Client: The target is a type II toxin-antitoxin system YafO family toxin from Vibrionaceae.

Target sequence: MHKVSFSPEFEKEVIGQLGHKPTGLQTDLAAHLDAVGTGDMPIPYLGKTDAFNRPQSVVDADLHKIHVYDTNCPAFNQIEQQRWNDARSLRQRTSDTYFVYTRDYFDEHHCCFVGVVNPAHLKTNVTKSGFKWFAPLVDAANKFNGM

Starting binder: SMIEQLEENLEILVKKSSQLRRGILVIARRIQKIVEEAKENGDEEALEELIELLKVFVKKTNDPRIKDFLKQSIEVIENGESFKEFAEELEEQL

Co-folded model of the target and the binder:
Amino acid sequence: MHKVSFSPEFEKEVIGQLGHKPTGLQTDLAAHLDAVGTGDMPIPYLGKTDAFNRPQSVVDADLHKIHVYDTNCPAFNQIEQQRWNDARSLRQRTSDTYFVYTRDYFDEHHCCFVGVVNPAHLKTNVTKSGFKWFAPLVDAANKFNGM
Amino acid sequence: SMIEQLEENLEILVKKSSQLRRGILVIARRIQKIVEEAKENGDEEALEELIELLKVFVKKTNDPRIKDFLKQSIEVIENGESFKEFAEELEEQL
Repeated sequence: MHKVSFSPEFEKEVIGQLGHKPTGLQTDLAAHLDAVGTGDMPIPYLGKTDAFNRPQSVVDADLHKIHVYDTNCPAFNQIEQQRWNDARSLRQRTSDTYFVYTRDYFDEHHCCFVGVVNPAHLKTNVTKSGFKWFAPLVDAANKFNGM
Repeated sequence: SMIEQLEENLEILVKKSSQLRRGILVIARRIQKIVEEAKENGDEEALEELIELLKVFVKKTNDPRIKDFLKQSIEVIENGESFKEFAEELEEQL
């Protein structure tokens, strides 16, 4: 069973951008993470969930992403929303807004959410965008692990 | 205690074969905190307890990277050198 915490930065962004109450979102994120890999999709606005694979500093911080249903995202138009709604697996629920989290190395069910990224594909493509969008996320993840 | 928590962390590190660089770096920062606190408080007994714990895990691990990290950590502590500088050097090398 997952335990979810928020960095101060994530909490501020989530309230401001998506209007979520922190306690309800924590419960939903924990339920979502418990369901990853099971075939269940208990939280309709949460989707594809996997690790970032580059660059090395992001991998070292164990950063992961969850795709989020976000009607305020221009790239997530009605066609993309319908595809999300029709999806039969979490893998098929893709978007251009990510919640980013890290895990405790010694207790991988203990997760800390460190930021919201939109437009996600552009900002996380370090070839096009450089490291500036990852840097504060890495810092928060390392702080969570006592680095 | 921080040393008891470190022992639990080391048990996991020596059994876990993935993300080893990350595990070593996290443990290095936890050792740094113990060393700095012990030095600040003049707690030589804590430093000796820490060294003995690390020696136990040198014998427990078969992974040469973990073994070398633990041996170097013991040397840094015994010589009274800056563990912070050692941890920073590890981060650059690994």

Consultant: All structures and outcomes here are computed predictions about the interface, not measurements.

Client: How would you characterise the effect of L20N on binding?

Consultant: Binder L20, in helix 2, only grazes target Y105. Predicted binding is essentially unaltered, so the starting design remains the incumbent. N20 makes no lasting contact. Elsewhere, binder R21 and R30 gain contacts while S18 and Q19 lose hydrogen bonds, changes that may cancel out.

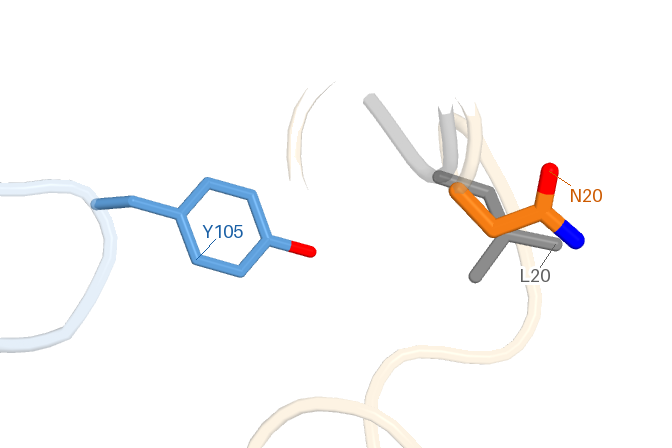
L20N beside target Y105, with the old side chain gray, the new one orange and target residues blue. Only one of the repeated predictions is pictured each time, with dashes for its possible hydrogen bonds; the description keeps to bonds found in a majority of the models.

Client: What happens if we go with R30E?

Consultant: Binder R30, in helix 2, rests against target F106. Predicted binding gets weaker, and the model cannot place this design reliably. Glutamate probably covers the ring less well, and brings negative charge to an acidic site.

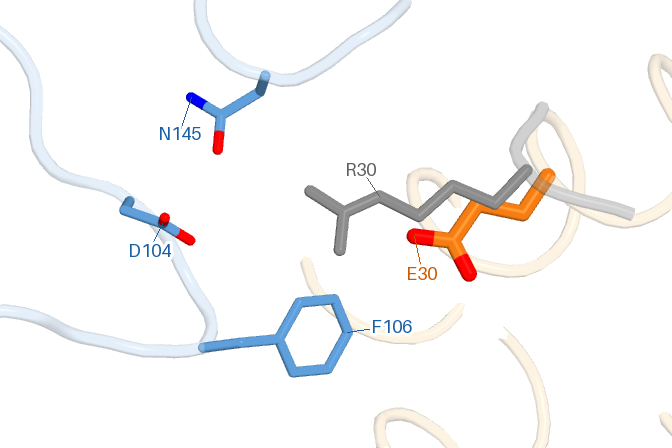
R30E with target D104, F106 and N145.

Client: What happens when the binder carries L25E?

Consultant: Binder L25, also in helix 2, just brushes target M147. Binding probably deteriorates in the model, and no dependable arrangement emerges. So light a contact explains little, but a carboxylate may be unwelcome near methionine and the target's acidic residues.

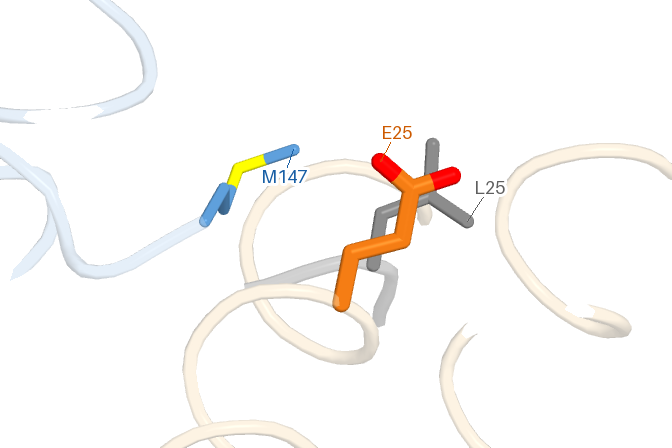
L25E beside target M147.

Client: Is the R21M variant a stronger binder?

Consultant: Binder R21, in helix 2, lies against target D60 and forms a salt bridge with it. No, the variant is predicted to be weaker, with an uncertain placement. Methionine keeps a long side chain but has no charge, which suggests the salt bridge matters.

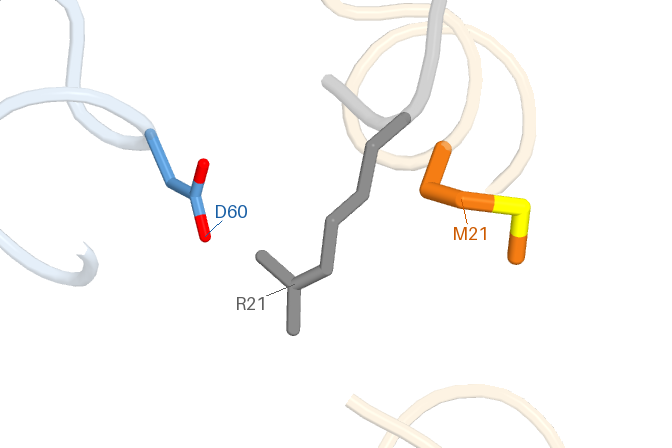
R21M beside target D60.

Client: How would you characterise V26I together with K84E?

Consultant: Binder V26, in helix 2, nestles against target F106 and M147, while K84, in helix 5, has no regular partner on the target. The effect is favourable: predicted binding improves, and this design becomes the incumbent. I26 keeps both contacts and reaches target Y105 and N145, and binder R30 gains a hydrogen bond to the N145 backbone. E84 stays out of contact. Isoleucine's extra carbon plausibly fills this hydrophobic patch better, though neither mutation is tested alone.

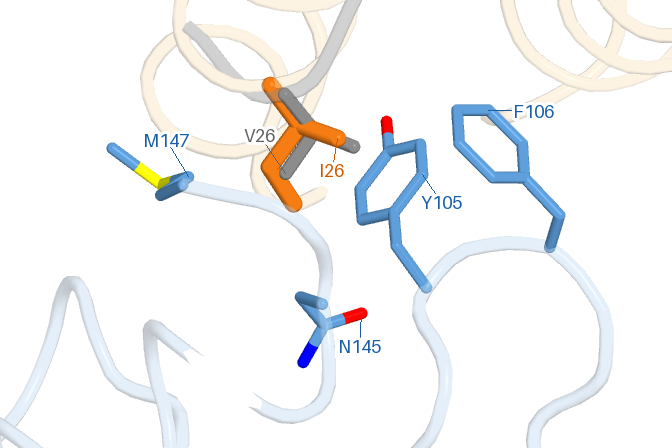
V26I among target Y105, F106, N145 and M147.

Client: What if we go with G23V?

Consultant: Binder G23, in helix 2, makes glancing contact with target Y105. Predicted binding gets much weaker, and the model finds no convincing complex. Having no side chain, glycine may let the helix approach the tyrosine closely, leaving no room for a branched valine.

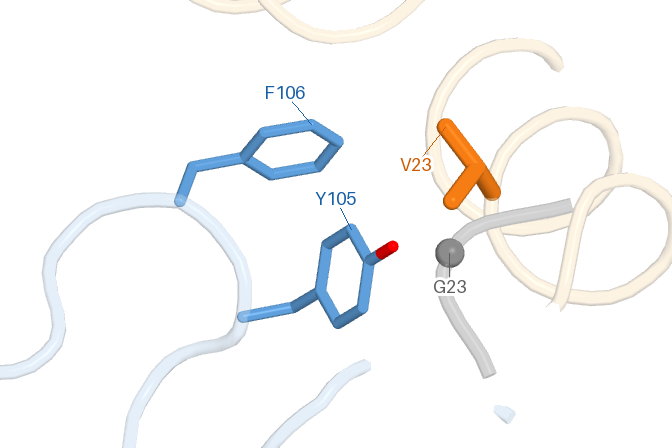
G23V beside target Y105 and F106.

Client: What happens when the binder carries Q19H?

Consultant: Binder Q19, in the loop before helix 2, hydrogen-bonds to target D62 and, through its own backbone, to Y105. Modelled binding probably deteriorates. H19 keeps the backbone bond but loses D62, likely because a rigid ring cannot reproduce the reach of glutamine's flexible amide.

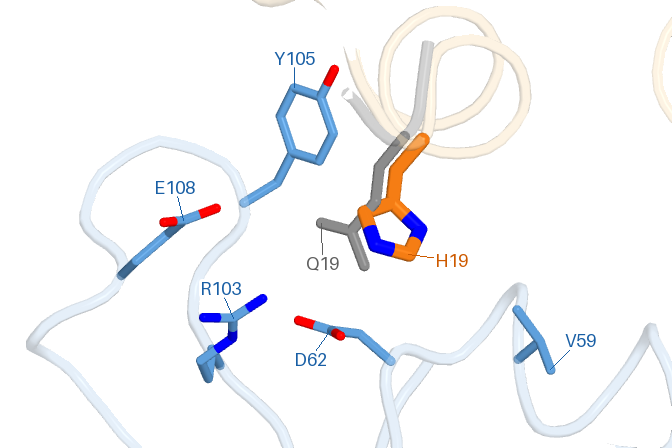
Q19H with target V59, D62, R103, Y105 and E108.

Client: Is the R22H variant a stronger binder?

Consultant: Binder R22, in helix 2, hydrogen-bonds to the backbones of target D60 and R103, lies against D60, D62 and Y105, and forms a salt bridge with D62. No, the prediction is weaker binding. H22 holds on to D60 and touches M147, but gives up the rest. Despite new contacts nearby, binder L13, K16 and Q19 lose their respective links to target Y105, E108 and D62. Arginine's length and charge appear to organise this whole region.

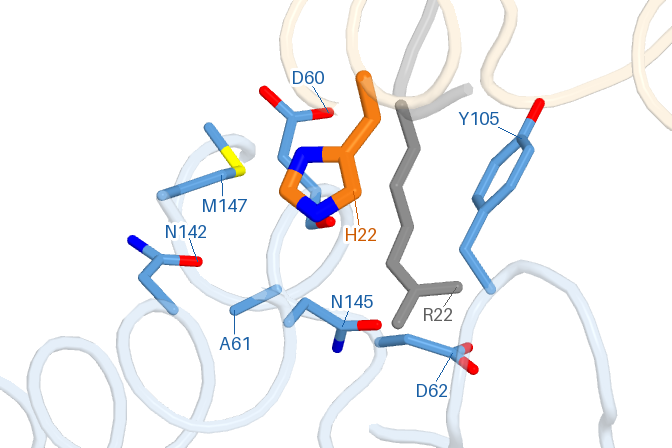
R22H with target D60, A61, D62, Y105, N142, N145 and M147.

Client: How would you characterise S17D with R29Y?

Consultant: Binder S17, in the loop, has no persistent target contact, and R29, in helix 2, leans on target M147. Predicted binding improves, making this design the incumbent. Y29 covers target G146 as well as M147, while D17 remains free of the target. The gain comes despite binder E91 now lying near the like-charged target D60. A flat ring may suit the glycine and methionine surface, but the two mutations cannot be credited separately.

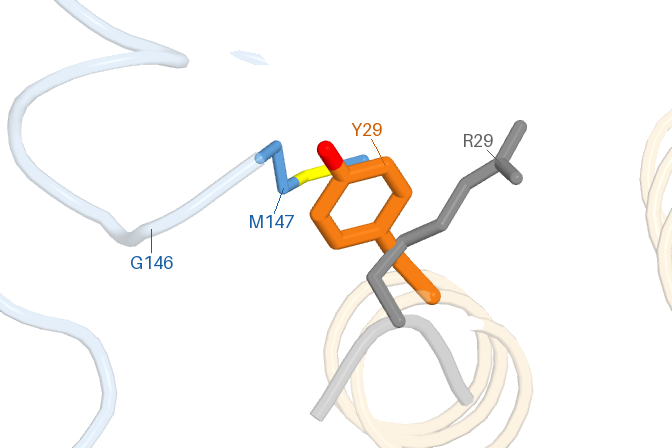
R29Y beside target G146 and M147.

Client: What happens if we go with L13H?

Consultant: Binder L13, in helix 1, sits against target Y105. Predicted binding improves, and this design takes over as incumbent. H13 still presses on Y105 and adds a hydrogen bond to it. Binder R22 gains a hydrogen bond to target N145, although I26 loses touch with N145 and Q19 loses its backbone bond to Y105. Histidine probably suits tyrosine by offering both a ring and a polar partner.

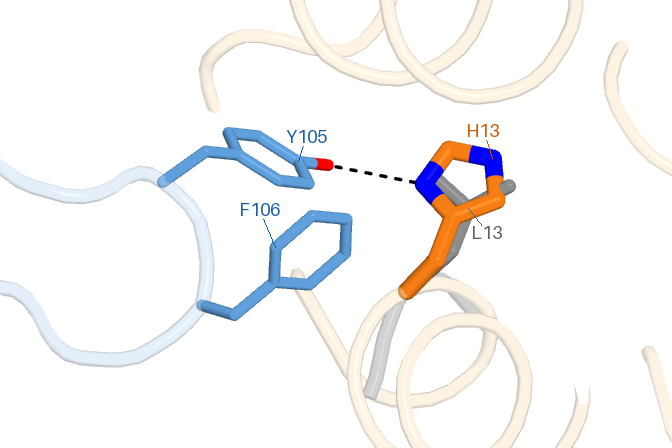
L13H beside target Y105 and F106.

Client: What happens when the binder carries K16W and Y29W?

Consultant: Binder K16, in the loop, lies along target Y105, hydrogen-bonds to its backbone and forms a salt bridge with E108. Binder Y29 covers target G146 and M147. Binding probably deteriorates sharply in the prediction, which settles on no trustworthy arrangement. Tryptophan cannot supply lysine's salt bridge and may be too bulky at either position, so either mutation could be responsible.

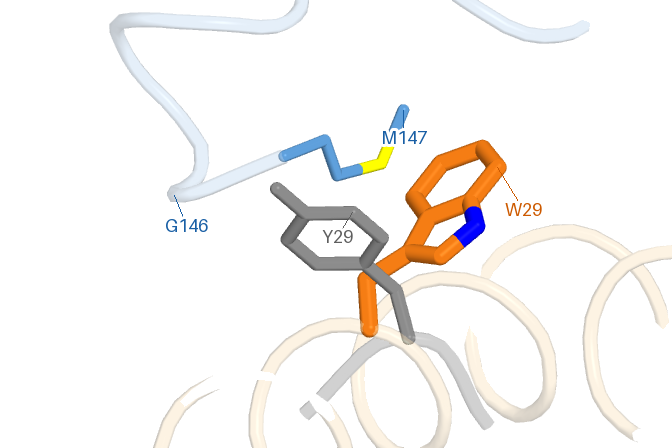
Y29W beside target G146 and M147.

Client: Is the H13E variant a stronger binder?

Consultant: Binder H13 both touches and hydrogen-bonds to target Y105. No, the variant is predicted to be far weaker, and its position on the target is unresolved. Glutamate can accept a hydrogen bond, but leucine fares better without one, so this spot probably prefers a largely uncharged surface against the tyrosine.

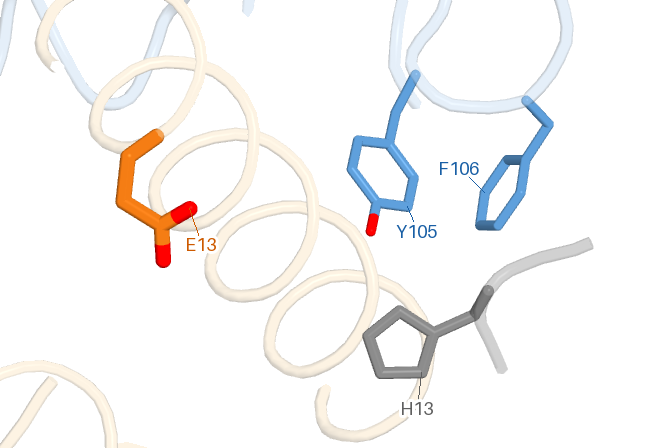
H13E laid onto the earlier design's pose, with target Y105 and F106.

Client: How would you characterise the effect of L20P?

Consultant: In the incumbent, binder L20 has no consistent target contact. The effect on predicted binding is favourable, and this design is the new incumbent. P20 has no such contact either, so contacts do not explain the gain. Proline often fits the start of a helix and may stiffen this junction, a benefit asparagine would not offer.

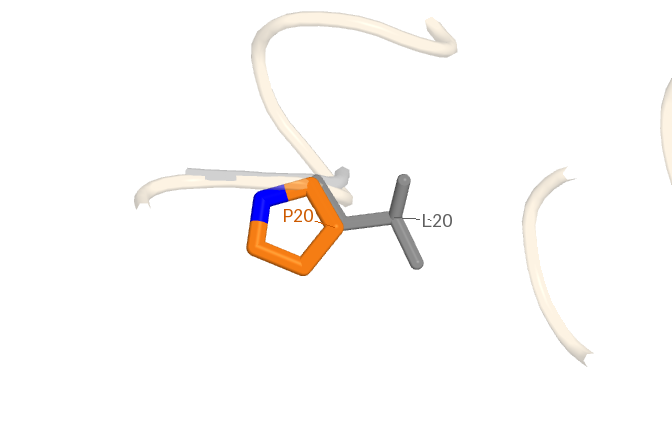
L20P, with no target residue close enough to be drawn.

Client: What if we go with N9D and L25Y?

Consultant: Binder N9, in helix 1, touches target F106, and L25 now rests on target D60. Predicted binding gets much weaker. D9 and Y25 keep the same partners, so the contacts leave the drop unexplained. A charge beside phenylalanine or crowding by tyrosine could each contribute.

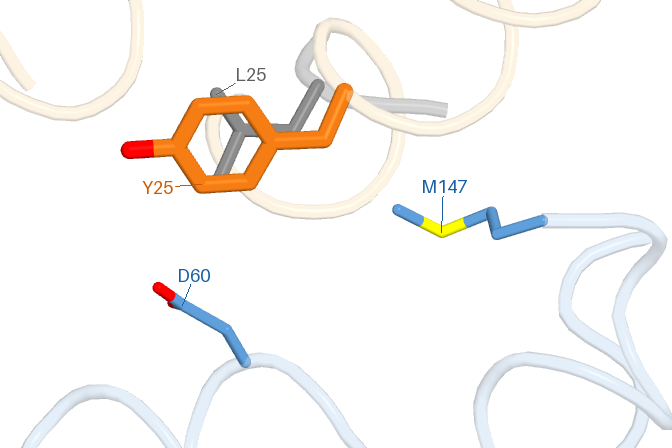
L25Y with target D60 and M147.

Client: What happens when the binder carries Q19N and P20L?

Consultant: Binder Q19 hydrogen-bonds to target D62, while P20 stays clear of the target. Computed binding probably deteriorates a great deal. N19 only skims target D62, R103, Y105 and E108, and L20 grazes Y105. Asparagine seems too short to keep the hydrogen bond, but restoring leucine also undoes an earlier gain, so both may count.

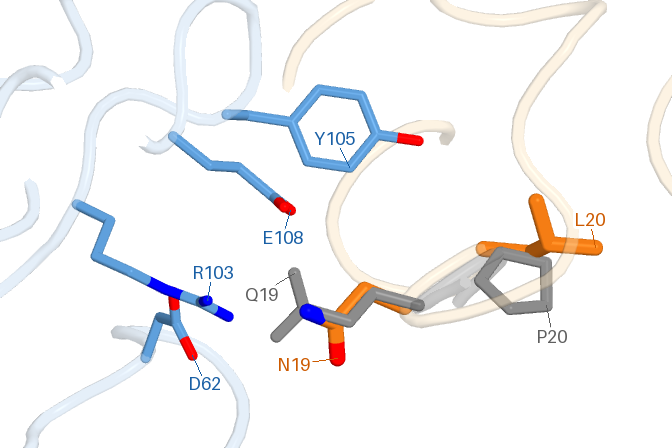
Q19N and P20L with target D62, R103, Y105 and E108.

Client: Is the variant with Q19K and G23N a stronger binder?

Consultant: Binder Q19 supplies that bond to target D62, and G23 lightly touches target Y105. No, it is expected to be far weaker, and the model cannot seat it with any certainty. Asparagine may crowd position 23, as proposed for valine, and lysine may miss glutamine's geometry. Their effects cannot be separated.

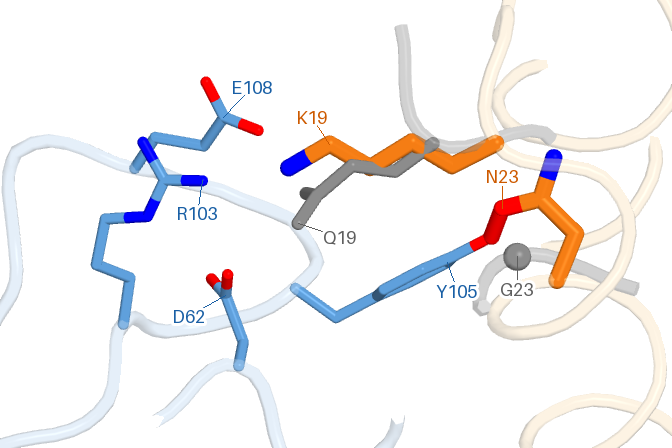
Q19K and G23N with target D62, R103, Y105 and E108.

Client: Which design comes out best overall?

Consultant: The one combining L13H, S17D, L20P, V26I, R29Y and K84E. Its predicted binding is far better than the starting design's, and its interface is modelled with confidence.

Final sequence: SMIEQLEENLEIHVKKDSQPRRGILIIAYRIQKIVEEAKENGDEEALEELIELLKVFVKKTNDPRIKDFLKQSIEVIENGESFEEFAEELEEQL

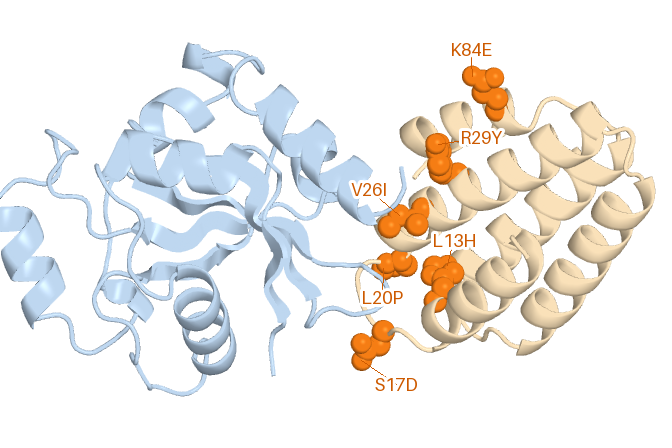
The final complex, with the target pale blue, the binder pale orange and side chains that differ from the start as orange spheres.

Client: What does this target want from a binder?

Consultant: The predictions favour positive charge facing its acidic residues: binder R21 at target D60, R22 at D62 and, on less direct evidence, K16 at E108. Glutamine at binder position 19 adds a hydrogen bond to D62.

They also favour close coverage of target Y105, F106 and M147. Binder H13 hydrogen-bonds to Y105, while N9, I12, I27 and R30 surround F106. Binder I26 spans all three, and Y29 covers G146 and M147, though both arrive alongside other mutations. Glycine at binder position 23 seems to leave necessary room, and proline is preferred at 20.

The predictions argue against glutamate at binder positions 13, 25 and 30, replacing R21, R22 or Q19, and adding bulk at 23. The paired tryptophans at 16 and 29, and N9D with L25Y, are also best avoided.